Q: The target is a bacterial HPt domain-containing protein: MIYGKKSMNKQEIEFQESFLIIQKNYILKLQKQILRINIIKTELKADPPDENLLKELYQLAHSICGSSAMFNLLRISDIACELESLLKAILNSNTKYTNQYSQIVDLINQLNNKLSELEN

The starting binder is a nanobody, numbered sequentially along its chain: DVQLVESGGGLVQAGGSLRVSCAASGRTFSFFLIGWFRQAPGKEREFVAAIVSIDGKRYYADSVKGRFTISRDSAKNTVYLQMNSLKPEDTAVYYCAAARNYGSYYPSPAEGYNYWGQGTQVTVSS

Here is the predicted structure of the unmutated complex.
Amino acid sequence: MIYGKKSMNKQEIEFQESFLIIQKNYILKLQKQILRINIIKTELKADPPDENLLKELYQLAHSICGSSAMFNLLRISDIACELESLLKAILNSNTKYTNQYSQIVDLINQLNNKLSELEN
Amino acid sequence: DVQLVESGGGLVQAGGSLRVSCAASGRTFSFFLIGWFRQAPGKEREFVAAIVSIDGKRYYADSVKGRFTISRDSAKNTVYLQMNSLKPEDTAVYYCAAARNYGSYYPSPAEGYNYWGQGTQVTVSS
Repeated sequence: MIYGKKSMNKQEIEFQESFLIIQKNYILKLQKQILRINIIKTELKADPPDENLLKELYQLAHSICGSSAMFNLLRISDIACELESLLKAILNSNTKYTNQYSQIVDLINQLNNKLSELEN
Repeated sequence: DVQLVESGGGLVQAGGSLRVSCAASGRTFSFFLIGWFRQAPGKEREFVAAIVSIDGKRYYADSVKGRFTISRDSAKNTVYLQMNSLKPEDTAVYYCAAARNYGSYYPSPAEGYNYWGQGTQVTVSS
């Protein structure tokens, strides 16, 4: 036993290595998605809403929410799921976009902060 | 919340075949692992099979390798265990289990799974 931790056998090492490859590939996809989210952020205005940009932002948040937890990116998943729910409520007319604009921007900033933590 | 529901259990004669199913419902997020465990009376729950959702890699306990096949139908959000050449020793309650994310060095430890079904009885008669 090394430093109070059991060594992994060959099957365990191979399984872990396979996960790391899958995770790395997902992070590359995630970086591209968040780049597009940041472009949308610069194009959004507090008023008026742009329904097409909001729909695209929703689709990106939905994708990240649905998949990122699987790759041990739990904080990113939580933020993306919150953004998805907010945008769904706006697109379904259950809340007004103008009341939620600053929260949308804040959630996008939180995504950027968490992605930056992965890259460093 | 996520719920796992097993179906397809029953009584079958030795040498026969049976397919059990596991459907997931609730919040729409993906699982990293979906698998099957079984528990015979008076015994501990044991690993049977698992599938990694992203790459489709499949893992089996030695006792079932070559006889059982795990598969996934993502369109139906369902995982199957096809059990062939059944033996009386396969008699058990079969549990569907899932892990939302990577949490174990291999798919066999039950501790790596966060979600469990209620089980379906499989009985293999002589």

Where do they meet?

A: On a mostly helical target surface, where hydrophobic F15, F19, I22, M70 and F71 lie alongside polar Q11, E12, N72, S77 and D78. All structures and binding changes here are computed by a model, not measured.

Q: Take the starting binder as the template. Its Y106, in CDR3, rests against target Q11, E12 and F15. How would you describe the impact of Y to L at position 106?

A: Negative, most likely. The candidate has no reliable pose, but leucine may cover less of that helix than a ring does.

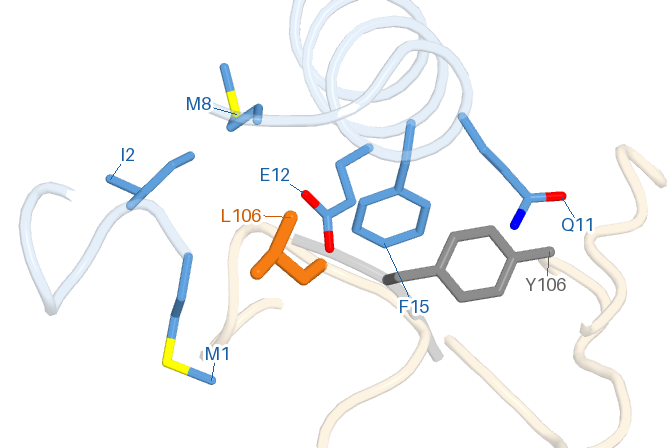
Y to L at position 106, with the old side chain gray, the new one orange and target residues, including Q11, E12 and F15, blue. Dashes in these pictures mark polar contacts in a single prediction; some don't hold up in repeat predictions, and the text doesn't count them.

Q: Binder Y59, in CDR2, also touches target F15. Does Y to F at position 59, with Y to R at position 106, affect binding?

A: It seems to: predicted binding weakens sharply. The new contacts are uncertain, though arginine may be a poor neighbor for F15.

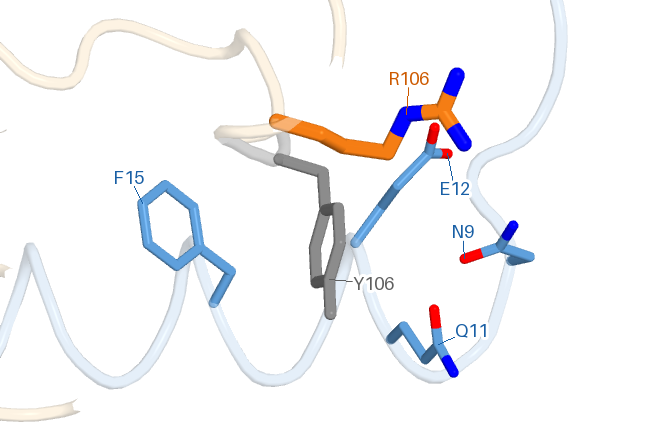
Y to R at position 106, laid onto the template's pose near target Q11, E12 and F15.

Q: What would you expect from Y to T at position 106, against the same patch?

A: Probably weaker binding. No dependable pose emerges; threonine may be too short to span the patch.

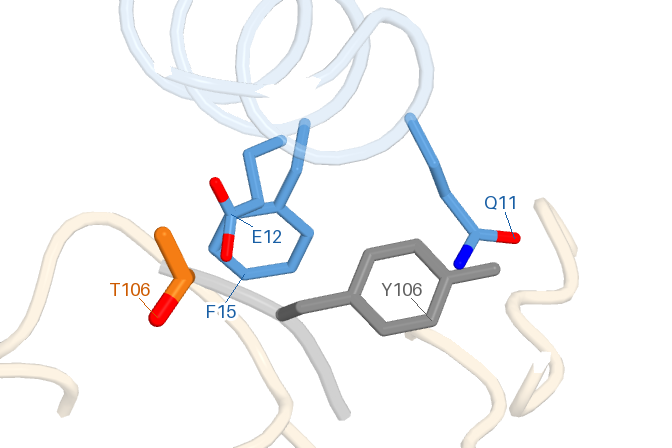
Y to T at position 106, near target Q11, E12 and F15.

Q: Binder L33 has no steady target contact, while Y59 meets target F15. What is the impact of L to K at position 33 with Y to D at position 59?

A: Strongly negative, most likely. The pose is unresolved. A charge beside F15 could be costly, or lysine could disturb CDR1.

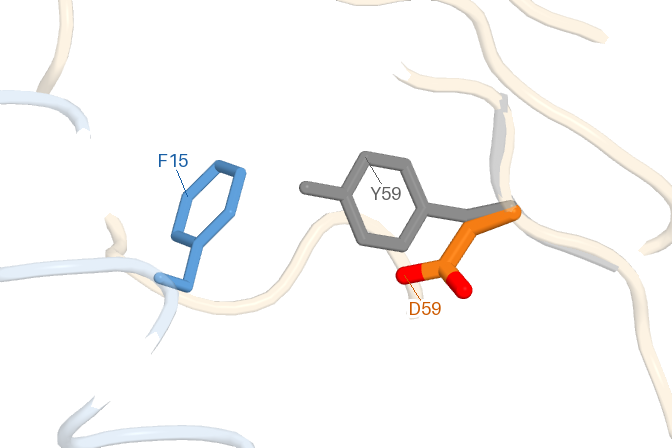
Y to D at position 59, laid onto the template's pose near target F15.

Q: Binder F31 only grazes target M70. Does F to I at position 31 matter?

A: It seems to: modelled binding weakens. There is no trustworthy pose, and so faint a contact doesn't explain the loss.

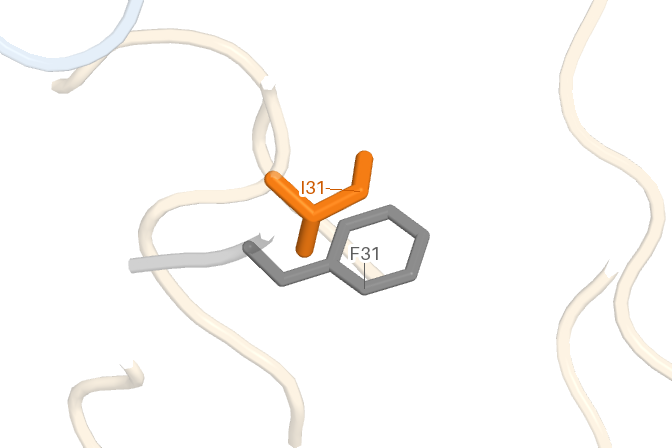
F to I at position 31, with no target residue close enough to draw.

Q: Binder N101 touches target M70 and hydrogen-bonds to N72. What should N to R at position 101 do to binding?

A: Probably weaken it. Its placement is unclear, but long, charged arginine may fit less well than a compact amide.

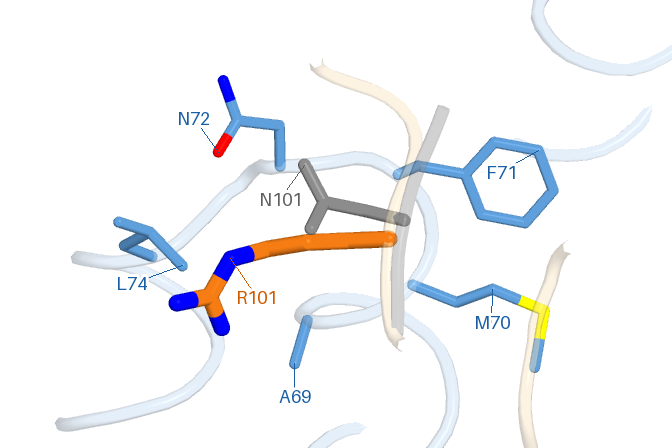
N to R at position 101, near target M70, N72 and L74.

Q: Returning to the binder rings near target M70 and F15, how would you rate F to L at position 31 with Y to W at position 106?

A: Negative, most likely, with no settled pose. Tryptophan may be too bulky, but either replacement could be responsible.

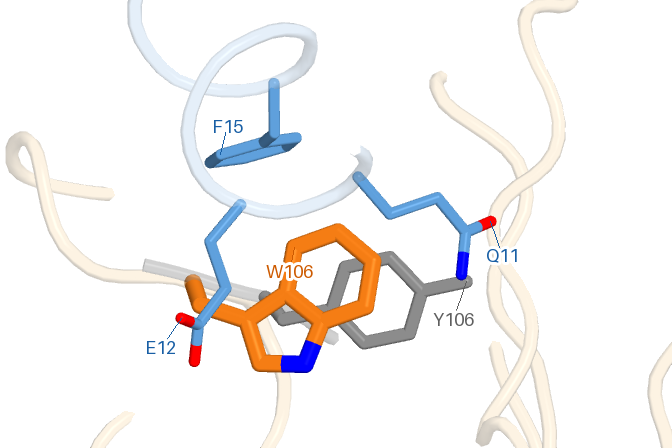
Y to W at position 106, near target Q11, E12 and F15.

Q: Binder R100 touches target A69 and hydrogen-bonds to S77; binder Y105 lies against target M8 and E12. Does R to F at position 100 with Y to R at position 105 affect binding?

A: It seems to: predicted binding weakens. The geometry is uncertain, though phenylalanine's inability to form that hydrogen bond may contribute.

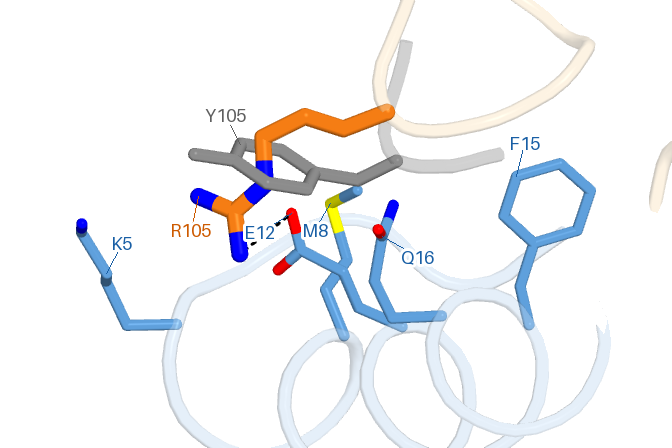
Y to R at position 105, near target M8 and E12.

Q: What would you expect from Y to F at both positions 59 and 106, which contact target F15?

A: Probably weaker binding. No firm pose emerges, but both rings remain, suggesting that at least one hydroxyl matters.

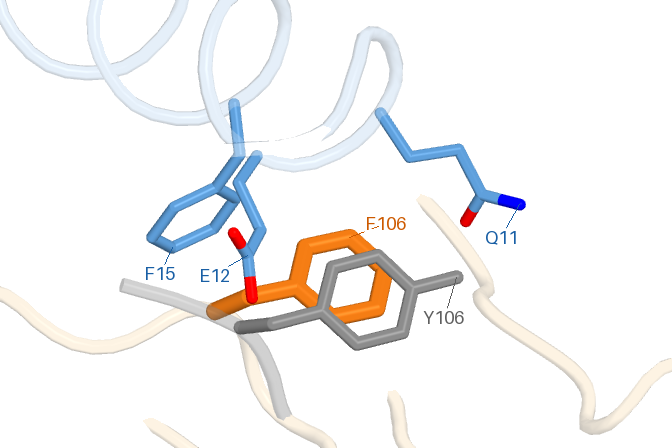
Y to F at position 106, near target Q11, E12 and F15.

Q: Binder S30 touches target M70 and shares a backbone hydrogen bond with target G66. What is the impact of S to R at position 30?

A: Negligible, most likely, so the template stays. Arginine lies against G66 and M70 and hydrogen-bonds to target S67 instead, perhaps an even trade.

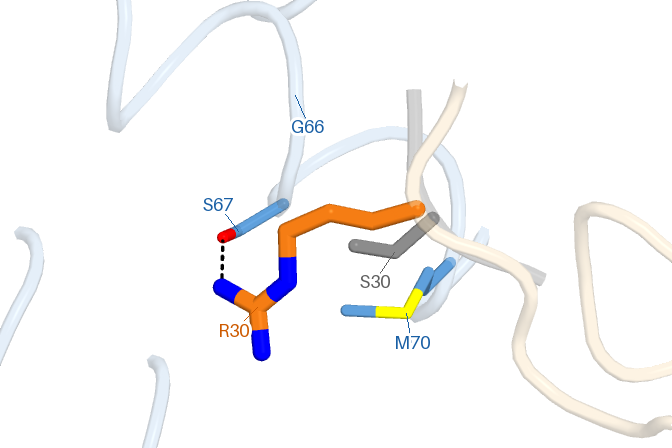
S to R at position 30, near target G66, S67 and M70.

Q: Binder S30 meets target G66 and M70, while binder S104 just brushes target F15. Does S to Q at position 30 with S to D at position 104 change binding?

A: It seems to: predicted binding improves greatly, and this candidate becomes the template. Q30 rests on M70, and D104 skims target K5 and Q16. Elsewhere, binder V52 gains contact with target F15, binder I54 reaches target F19, and binder R100 forms a salt bridge with target D78, while binder N101 leaves M70. The loops may seat better overall, but neither replacement can take the credit alone.

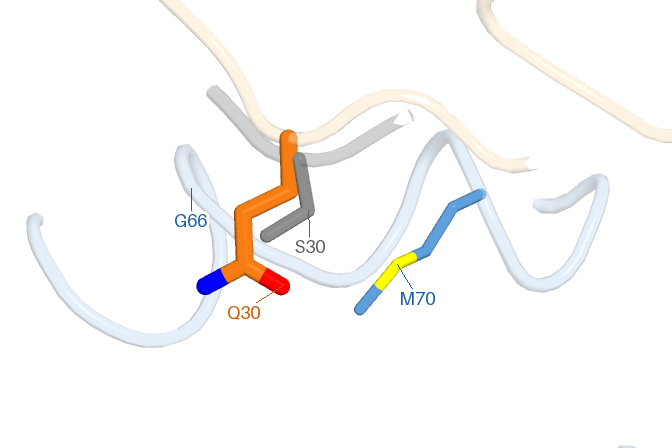
S to Q at position 30, near target G66 and M70.

Q: In this template, Y59 meets target F15 and D104 skims target K5 and Q16. What should Y to K at position 59 with D to T at position 104 do to binding?

A: Probably weaken it greatly. The new contacts are unknown, but losing the ring against F15 is a plausible cause.

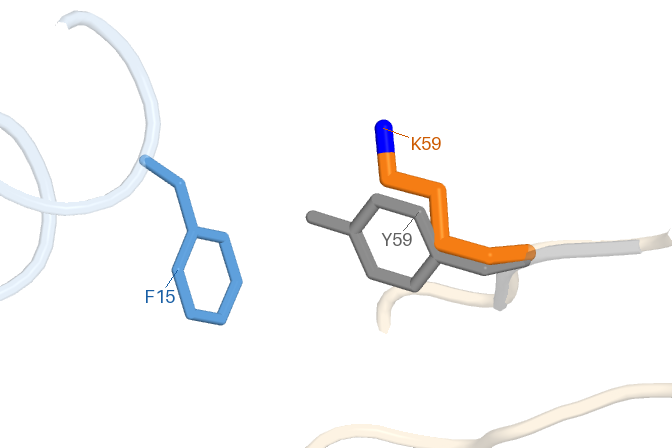
Y to K at position 59, laid onto the template's pose near target F15.

Q: Binder N101 now hydrogen-bonds to target N72 and touches L74; binder Y106 still covers target Q11, E12 and F15. How would you rate N to R at position 101 with Y to R at position 106?

A: Strongly negative, most likely. R101 keeps those contacts and adds target A69 and M70, but R106 retains only E12. Binder I54 loses target F19, and binder R100 loses its bonds to target S77 and D78. New contacts elsewhere with target F15 and S18 apparently cannot compensate.

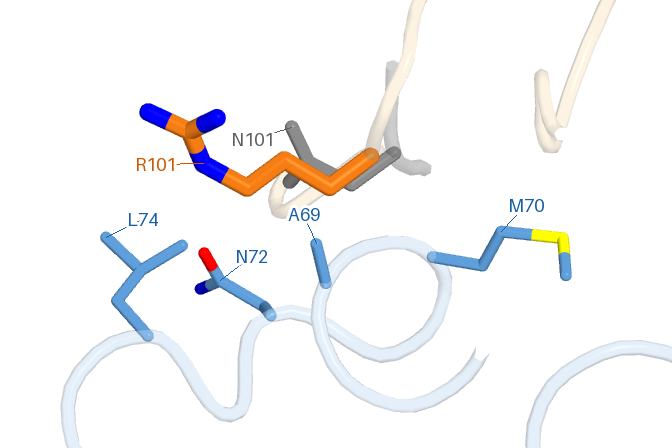
N to R at position 101, near target A69, M70, N72 and L74.

Q: On this template, does Y to F at position 59 with Y to R at position 106, both beside target F15, affect binding?

A: It seems to: computed binding falls steeply, as it does on the earlier template. No pose is convincing, but lost aromatic packing at 106 may again contribute.

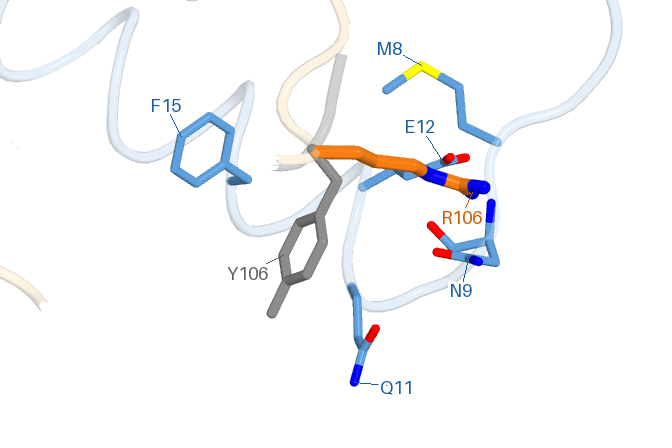
Y to R at position 106, laid onto the template's pose near target M8, Q11, E12 and F15.

Q: Binder D104 makes only glancing contact with target K5 and Q16. What would you expect D to G at position 104 to do to binding?

A: Probably strengthen it, and this candidate becomes the template. G104 has no steady target contact, while binder N101 adds packing against target N72. Glycine may let CDR3 bend more comfortably, or remove an unhelpful charge.

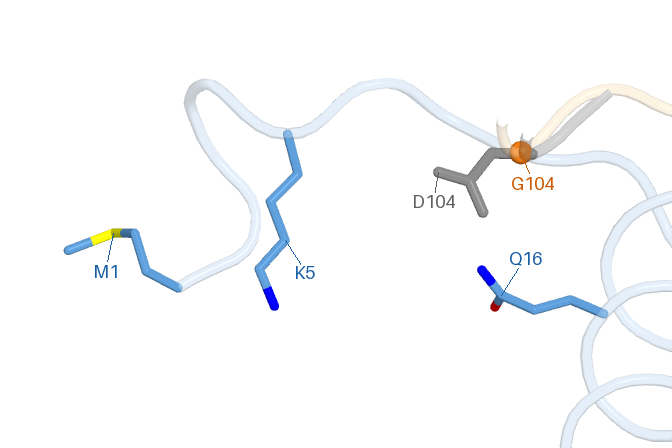
D to G at position 104, near target M1, K5 and Q16.

Q: Which design is best overall?

A: The one carrying Q30 and G104, predicted to bind far better than the start, with a moderately confident interface: DVQLVESGGGLVQAGGSLRVSCAASGRTFQFFLIGWFRQAPGKEREFVAAIVSIDGKRYYADSVKGRFTISRDSAKNTVYLQMNSLKPEDTAVYYCAAARNYGGYYPSPAEGYNYWGQGTQVTVSS

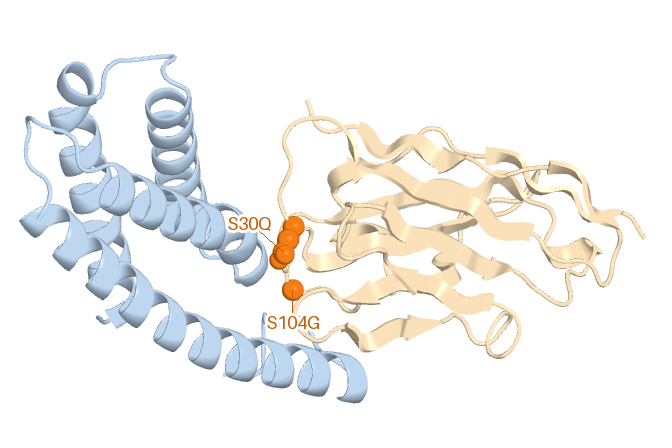
The final complex, with the target pale blue, the binder pale orange and side chains differing from the start as orange spheres.

Q: What does this target want from a binder?

A: The predictions favor aromatic and hydrophobic cover for target F15, F19, I22 and M70, supplied by binder F32, V52, I54, Y59, Y102, Y106 and P107. Tyrosine looks preferable at 59 and 106, and the final Y106 also hydrogen-bonds to target Q11. At the polar edge, they favor binder R100 for target S77 and D78, and compact binder N101 for target N72.

They also favor keeping binder F31 and having glycine at 104 alongside Q30, whose own contribution is not isolated. They disfavor smaller side chains at 106 and, judging only from paired replacements, charges at 59 or 106.